Interviewer: The target is a DUF4440 domain-containing protein from Actinomycetes: MVKNQLPDAPTEAVEQIEALFEEIYAAWADNDADAFVASYRDDATVVMPGVYHRNKEEIRASMAAGFRGPLKGSRAVDEPMGIRVLGNGTAIVASKAGILMAGESELPAGREVIATWVLVREDGNWFVASYANAPAH

The starting nanobody, numbered sequentially like the target, is: EVQLVESGGGLVQPGGSLTLSCAASGSTSSIIMMAWYRQAPGKKRELVAGILWKWLKLYMDSVKGRFTISRDNAKNSVYLQMNSLRAEDTAVYYCAAQLIRGDDPAYWGQGTLVTVSS

Co-folded model of the target and the binder:
Amino acid sequence: MVKNQLPDAPTEAVEQIEALFEEIYAAWADNDADAFVASYRDDATVVMPGVYHRNKEEIRASMAAGFRGPLKGSRAVDEPMGIRVLGNGTAIVASKAGILMAGESELPAGREVIATWVLVREDGNWFVASYANAPAH
Amino acid sequence: EVQLVESGGGLVQPGGSLTLSCAASGSTSSIIMMAWYRQAPGKKRELVAGILWKWLKLYMDSVKGRFTISRDNAKNSVYLQMNSLRAEDTAVYYCAAQLIRGDDPAYWGQGTLVTVSS
């Protein structure tokens, strides 16, 4: 019997989700596309203005292409604005984020995005199911 | 296969302006980034400005505030507005496309010469 209904489940889920984000953005800072998508579902999607990636491999290839060129040496900053843990093994994260290019110490004005992450829990672990962003203004 | 067609180069005086255009045609759905590179005589080819994911704009430090890259998604075209031109901006400017897979950039235009001289 592996049922979890304890009042502490949302707190544990939030900590696990925060650790997941730390892993994802550490992989970005290492410019490691394989590590970046390690906790993405095979059928994960990404939607951005003018872009639709339909699965984990398209997402990996996109990040790898970025790291070979314009994103080389970059890192991302991400400030969650809210983490909603649903009772069915789903979480939704809203965040403000931006990309710091190599040599930048502060995010330039106008580069900030607002994003939504959809996360699902499978066998006790959280995975990215979907990500979308848009310009913060 | 992708074809890139550049236009807009020419001779201008220091402080002048030019707009470069690049239109992409062919199998453009795989393009993840369109960019402008330049090469001055005796120098390495260098990235000037690019648009990644059709929205993320990047500029080399020496052109920030003077050059503006933009994109017309319906035409798969990118533009480089070059203002406050300096002699140091003299170069052949190349449009390039980076694909989501493979070595990058995968496709290059033929180049358009920009000469900044009094």
């Amino acid at each position: 019997m592996v049922k979890n209904q304890l009042p502490d489940a949302p707190t544990e889920a939030v900590e696990q989700i925060e650790a997941l984000f730390e892993e994802i953005y550490a992989a970005w800072a290492d410019n490691d596309a394989d590590a970046f998508v390690a906790s993405y579902r095979d059928d994960a999607t990404v939607v951005m203005p003018g872009v639709y990636h339909r699965n984990k491999e398209e997402i990996r290839a996109s990040m790898a292409a970025g790291f070979r060129g314009p994103l080389k040496g970059s890192r991302a900053v991400d400030e969650p604005m809210g983490i909603r843990v649903l009772g069915n093994g789903t979480a939704i994260v809203a965040s403000k984020a931006g990309i710091l290019m190599a040599g930048e110490s502060e995010l330039p004005a106008g580069r900030e995005v607002i994003a939504t992450w959809v996360l699902v829990r499978e066998d006790g672990n959280w995975f990215v199911a979907s990500y979308a962003n848009a310009p913060a203004h | 296969e992708v074809q890139l067609v550049e236009s807009g180069g020419g001779l201008v005086q220091p402080g002048g302006s030019l707009t470069l255009s690049c239109a992409a045609s062919g199998s453009t759905s795989s393009i993840i980034m369109m960019a402008w590179y330049r090469q001055a005589p005796g120098k390495k080819r260098e990235l000037v400005a690019g648009i990644l994911w059709k929205w993320l704009k990047l500029y080399m430090d020496s052109v920030k505030g003077r050059f503006t890259i933009s994109r017309d998604n319906a035409k798969n075209s990118v533009y480089l507005q070059m203002n406050s031109l300096r002699a140091e901006d003299t170069a052949v400017y190349y449009c390039a496309a980076q694909l989501i897979r493979g070595d990058d950039p995968a496709y290059w235009g033929q180049g358009t010469l920009v000469t900044v001289s009094s």

Designer: All structures and outcomes here come from computation, not experiment.

Interviewer: The nanobody's Met33 rests against target Pro70, while Leu99 grazes target Ala65 and Arg68. What's the verdict on tyrosine in place of Met33 and threonine in place of Leu99?

Designer: Favorable: stronger predicted binding, so this becomes the incumbent, the design to build on. Both positions keep their contacts, and binder Asp104 now meets target Gly69. An aromatic ring may suit proline, but neither mutation is tested alone.

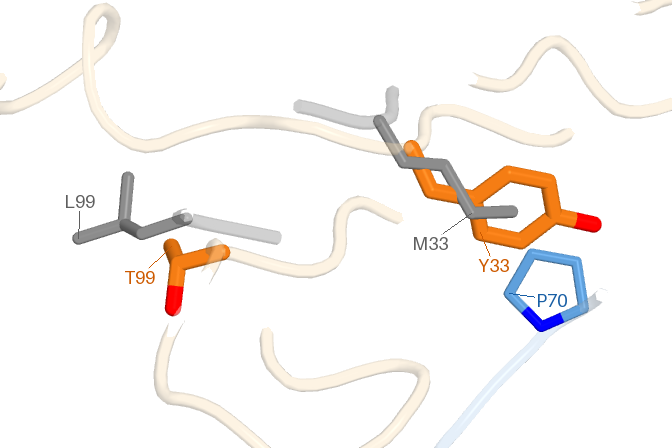
Tyrosine in place of Met33 and threonine in place of Leu99, with target Pro70; old side chains are gray, new ones orange and target residues blue. Here and below, any dashes link polar atoms that lie close in one sampled model; the text follows the consensus of the predictions, so the two can differ.

Interviewer: Leu56 lies against target Met101 and Arg111. Would valine in its place make binding worse or better?

Designer: Worse, as modelled. Valine only brushes target Ile99 and Met101, probably because it is too short to reach this patch properly. Leucine stays.

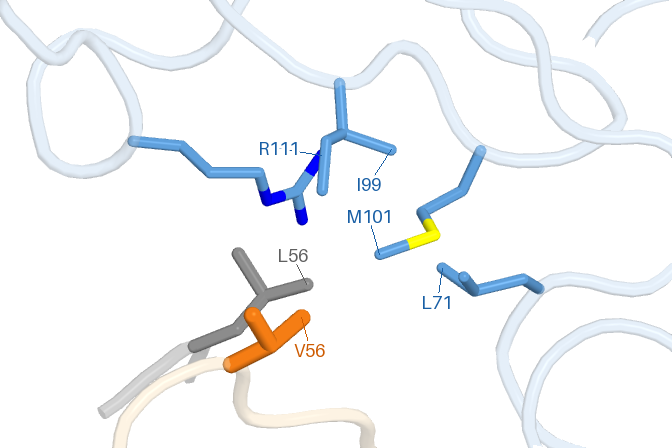
Valine in place of Leu56, with target Leu71, Ile99, Met101 and Arg111.

Interviewer: Ile100 sits against target Ala61 and Ser62, its backbone hydrogen-bonding to Arg68. Say whether histidine in its place raises binding.

Designer: It doesn't; predicted binding falls sharply. Histidine loses that bond and merely skims target Ala61, Ala65 and Arg68. This helix seems to prefer a branched hydrocarbon to a flat, polar ring.

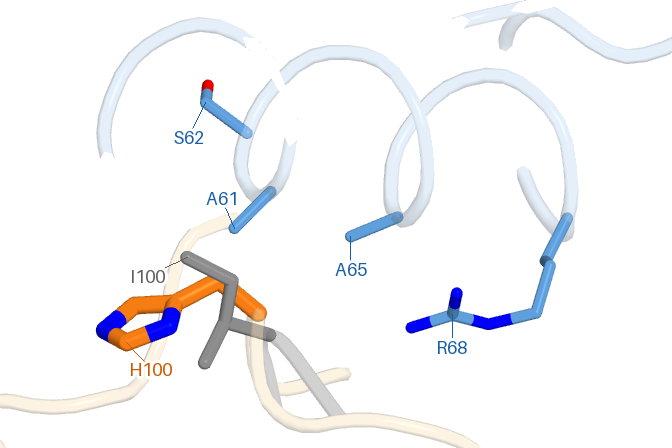
Histidine in place of Ile100, with target Ala61, Ser62, Ala65 and Arg68.

Interviewer: Arg101 grazes target Arg68, which hydrogen-bonds to the backbone of binder Gly102. Consider asparagine in place of Arg101 and leucine in place of Gly102. Do they raise, lower or preserve binding?

Designer: They roughly preserve predicted binding, so the incumbent stands. Both contacts survive, and leucine adds packing against target Ala64 and Ala65. Binder Asp104 leaves target Gly69, perhaps offsetting that gain.

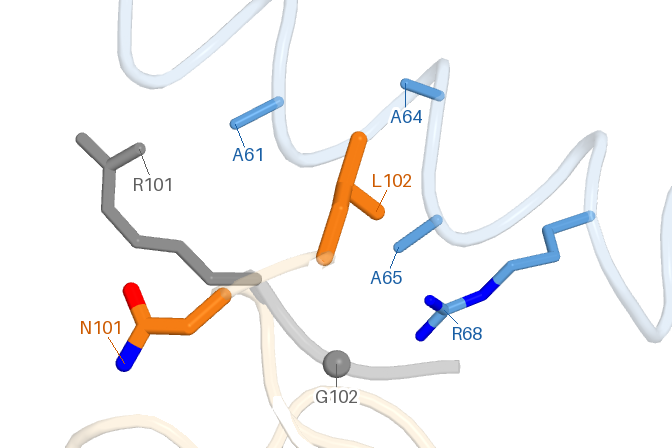
Asparagine in place of Arg101 and leucine in place of Gly102, with target Ala61, Ala64, Ala65 and Arg68, the old binder overlaid on the new pose.

Interviewer: Assume leucine in place of Ile32 and valine in place of both Trp55 and Leu58. Ile32 contacts target Ser62 and Ala65; Trp55 covers target Met48, Pro49 and Val113; Leu58 meets target Met101. Is binding predicted to drop?

Designer: Yes, steeply. Leu32 keeps only Ser62 and Val55 scarcely reaches Pro49, although Val58 adds target Pro70. Binder Ile100 also loses its packing. Removing tryptophan's broad ring is a plausible cause, but any of the three mutations could contribute.

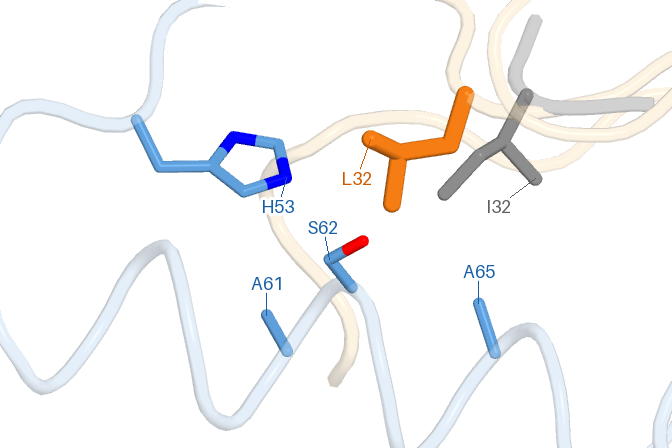
Leucine in place of Ile32, with target His53, Ala61, Ser62 and Ala65.

Interviewer: Ser30, in CDR1, has no stable contact with the target. What's the verdict on aspartate in its place?

Designer: Favorable: computed binding is stronger, and Asp30 joins the incumbent. It makes no lasting contact either, so the contacts don't explain the gain.

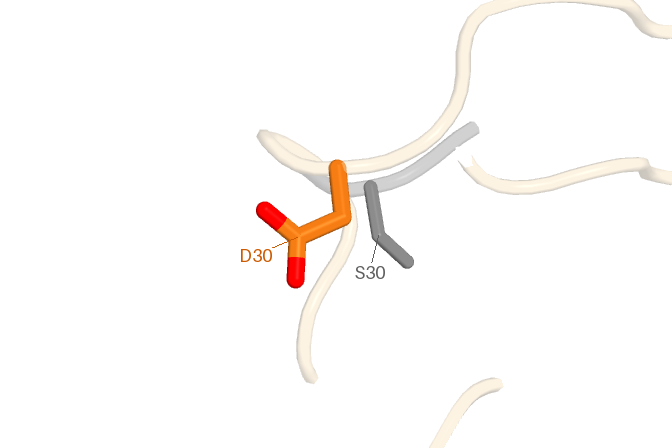
Aspartate in place of Ser30, with no target residue near enough to draw.

Interviewer: Gln98 hydrogen-bonds to the backbone of target Ala65, and Asp104 rests on target Gly69. Would leucine in place of Gln98 and alanine in place of Asp104 be worse or better?

Designer: Worse, by prediction. Leucine only brushes the target, while Ala104 gains a backbone hydrogen bond to target Arg68. In the binder, Ile100 loses its own bond to that arginine, and Ile32 leaves the helix. Losing glutamine's polar tip may matter, though it isn't isolated here.

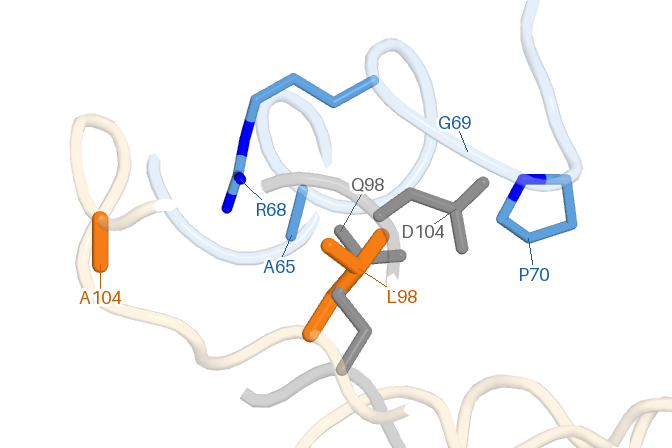
Leucine in place of Gln98 and alanine in place of Asp104, with target Ala65, Arg68, Gly69 and Pro70.

Interviewer: Leu56 contacts target Ile99, Met101 and Arg111, and Ile100 holds target Ala61, Ser62 and Arg68. Say whether tyrosine in place of Leu56 with threonine in place of Ile100 raises binding.

Designer: It doesn't; modelled binding is far weaker. Tyrosine loses Arg111, threonine keeps only Ala61, and binder Ile32 loses its packing. This fits a need for a substantial aliphatic side chain at 100, although tyrosine may share the blame.

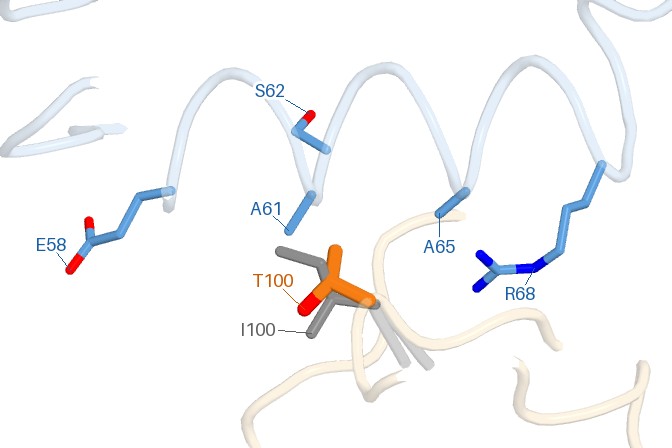
Threonine in place of Ile100, with target Glu58, Ala61, Ser62, Ala65 and Arg68.

Interviewer: Consider phenylalanine in place of both Tyr33, which touches target Pro70, and Leu58, which touches target Met101. Does that raise, lower or preserve binding?

Designer: It lowers predicted binding. Phe33 stays on Pro70, and Phe58 trades Met101 for that same proline. The cost might lie in the missing hydroxyl, the lost methionine contact, or both.

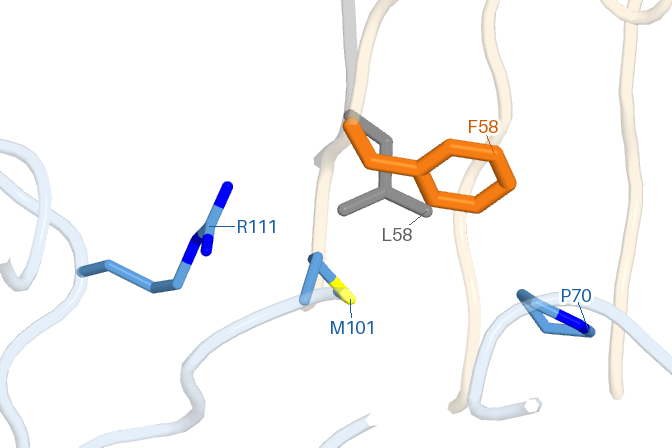
Phenylalanine in place of Leu58, with target Pro70, Met101 and Arg111.

Interviewer: Assume methionine in place of Leu58, histidine in place of Gly102 and serine in place of Asp104. The originals contact target Met101, Arg68 and Gly69, respectively. Is binding predicted to drop?

Designer: Yes, it is. Met58 reaches target Pro70 as well as Met101, but His102 loses the backbone hydrogen bond and Ser104 finds no stable partner. Those CDR3 losses may outweigh the added packing and a new salt bridge from binder Lys64 to target Glu104.

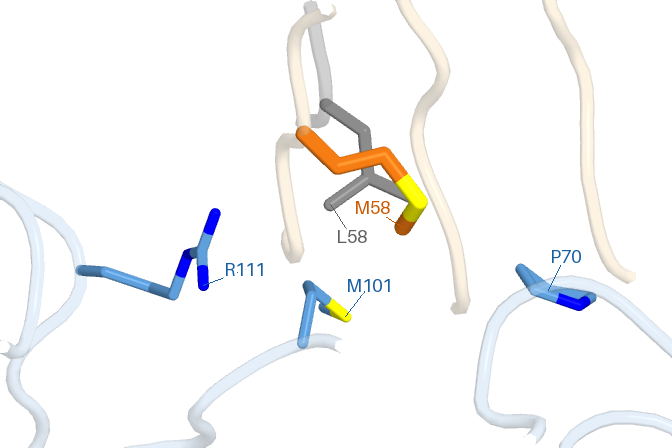
Methionine in place of Leu58, with target Pro70, Met101 and Arg111.

Interviewer: Target Arg68 is grazed by binder Arg101 and salt-bridged to binder Asp103, while Asp104 meets target Gly69. What's the verdict on serine in place of Arg101, lysine in place of Asp103 and asparagine in place of Asp104?

Designer: Favorable: stronger predicted binding, and all three enter the incumbent. Ser101 still grazes Arg68, Asn104 keeps Gly69, and Lys103 has no steady partner. The salt bridge appears dispensable, but the contacts leave the improvement unexplained.

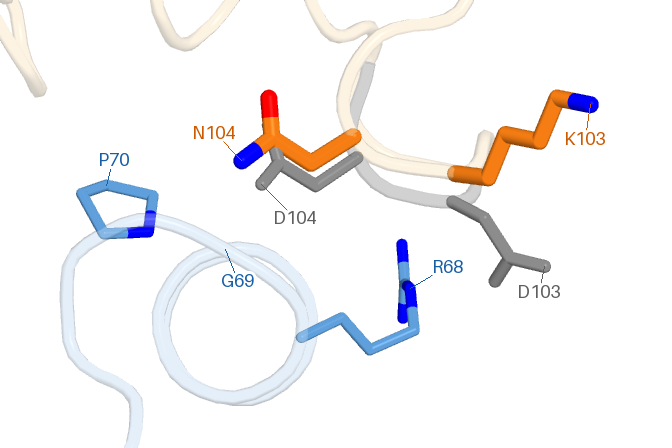
Lysine in place of Asp103 and asparagine in place of Asp104, with target Arg68, Gly69 and Pro70.

Interviewer: Tyr33 rests on target Pro70. Trp53 nestles against target Met48, Met63 and Leu71 and hydrogen-bonds to Ser62. Would leucine in place of Tyr33 and arginine in place of Trp53 make binding worse or better?

Designer: Far worse in the prediction, which cannot place the nanobody reliably, so there are no new contacts to read. Putting a charge into tryptophan's greasy site is probably costly, though the tyrosine ring disappears too.

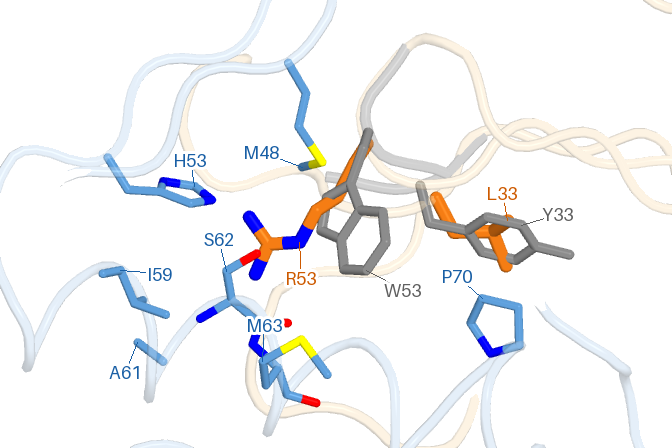
Leucine in place of Tyr33 and arginine in place of Trp53, overlaid on the earlier pose, with target Met48, His53, Ile59, Ala61, Ser62, Met63 and Pro70.

Interviewer: Ile32 lies against target Ser62 and Ala65, and Asn104 against target Gly69. Say whether asparagine in place of Ile32 with proline in place of Asn104 raises binding.

Designer: It doesn't; computed binding falls. Asn32 only skims target Ser62, Ala65 and Gly66, Pro104 loses contact, and binder Gly102 gives up its hydrogen bond. Asparagine may pack poorly, and proline may reshape CDR3.

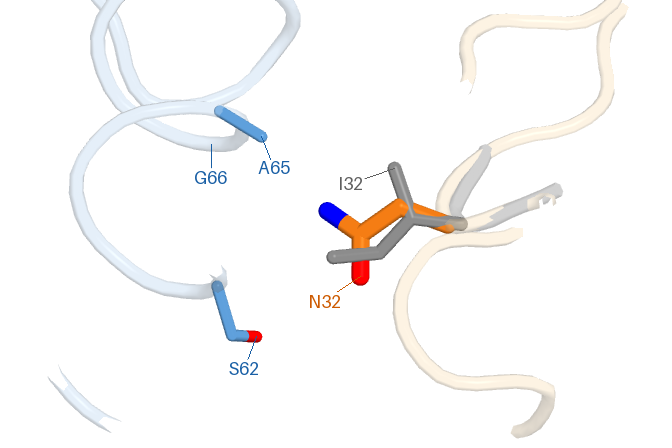
Asparagine in place of Ile32, with target Ser62, Ala65 and Gly66.

Interviewer: Consider valine in place of Tyr33, which touches target Pro70, and leucine in place of Gly102, whose backbone bonds to target Arg68. Is binding raised, lowered or preserved?

Designer: Lowered, as modelled. Val33 touches target Ala65 and Pro70, Leu102 swaps the bond for contact with target Glu57, and binder Leu52 leaves Pro70. Since an earlier design tolerates Leu102, losing tyrosine's bulk is the likelier cause.

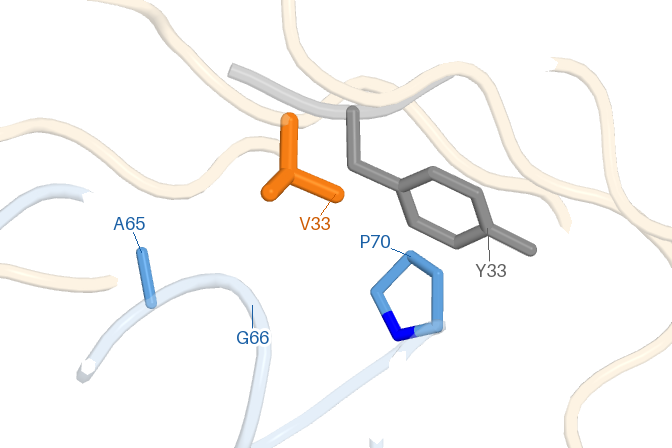
Valine in place of Tyr33, with target Ala65, Gly66 and Pro70.

Interviewer: Assume aspartate in place of Gln98, which hydrogen-bonds to the backbone of target Ala65. Is binding predicted to drop?

Designer: Yes, by a large margin. Aspartate forms a salt bridge with target Arg68, but the Ala65 bond goes, binder Ile32 leaves the helix, and Trp55 loses target Pro49. Aspartate is shorter and lacks an amide to donate a hydrogen bond, so it probably cannot anchor the loop as glutamine does.

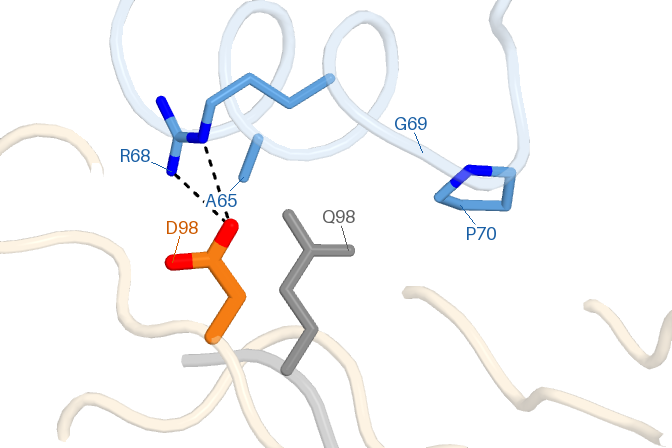
Aspartate in place of Gln98, with target Ala65, Arg68, Gly69 and Pro70.

Interviewer: Which design ranks highest overall?

Designer: The incumbent carrying Asp30, Tyr33, Thr99, Ser101, Lys103 and Asn104. It has a confidently modelled interface and is predicted to bind far better than the start: EVQLVESGGGLVQPGGSLTLSCAASGSTSDIIYMAWYRQAPGKKRELVAGILWKWLKLYMDSVKGRFTISRDNAKNSVYLQMNSLRAEDTAVYYCAAQTISGKNPAYWGQGTLVTVSS

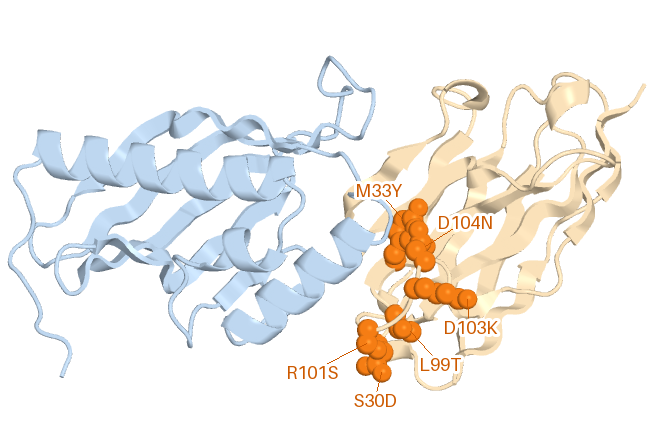
The whole final complex, with the target pale blue, the binder pale orange and side chains that differ from the start as orange spheres.

Interviewer: What does this target want from a binder?

Designer: The predictions favor large hydrophobic side chains in CDR2: Trp53 against target Met48, Met63 and Leu71, Trp55 over target Met48, Pro49 and Val113, and leucines at 56 and 58 beside target Met101. They favor Tyr33 on target Pro70, and isoleucines at 32 and 100 along the helix around target Ser62. The preferred polar links run from Gln98's amide to target Ala65, and from the CDR3 backbone to target Arg68.

Binder positions 30, 99, 101, 103 and 104 leave room for variation. The predictions argue against shortening Leu56, making position 100 polar or trading Gln98's hydrogen bond for a salt bridge. They also disfavor replacing Ile32, Tyr33, Leu58 or either of those tryptophans, though that evidence comes only from combined mutations.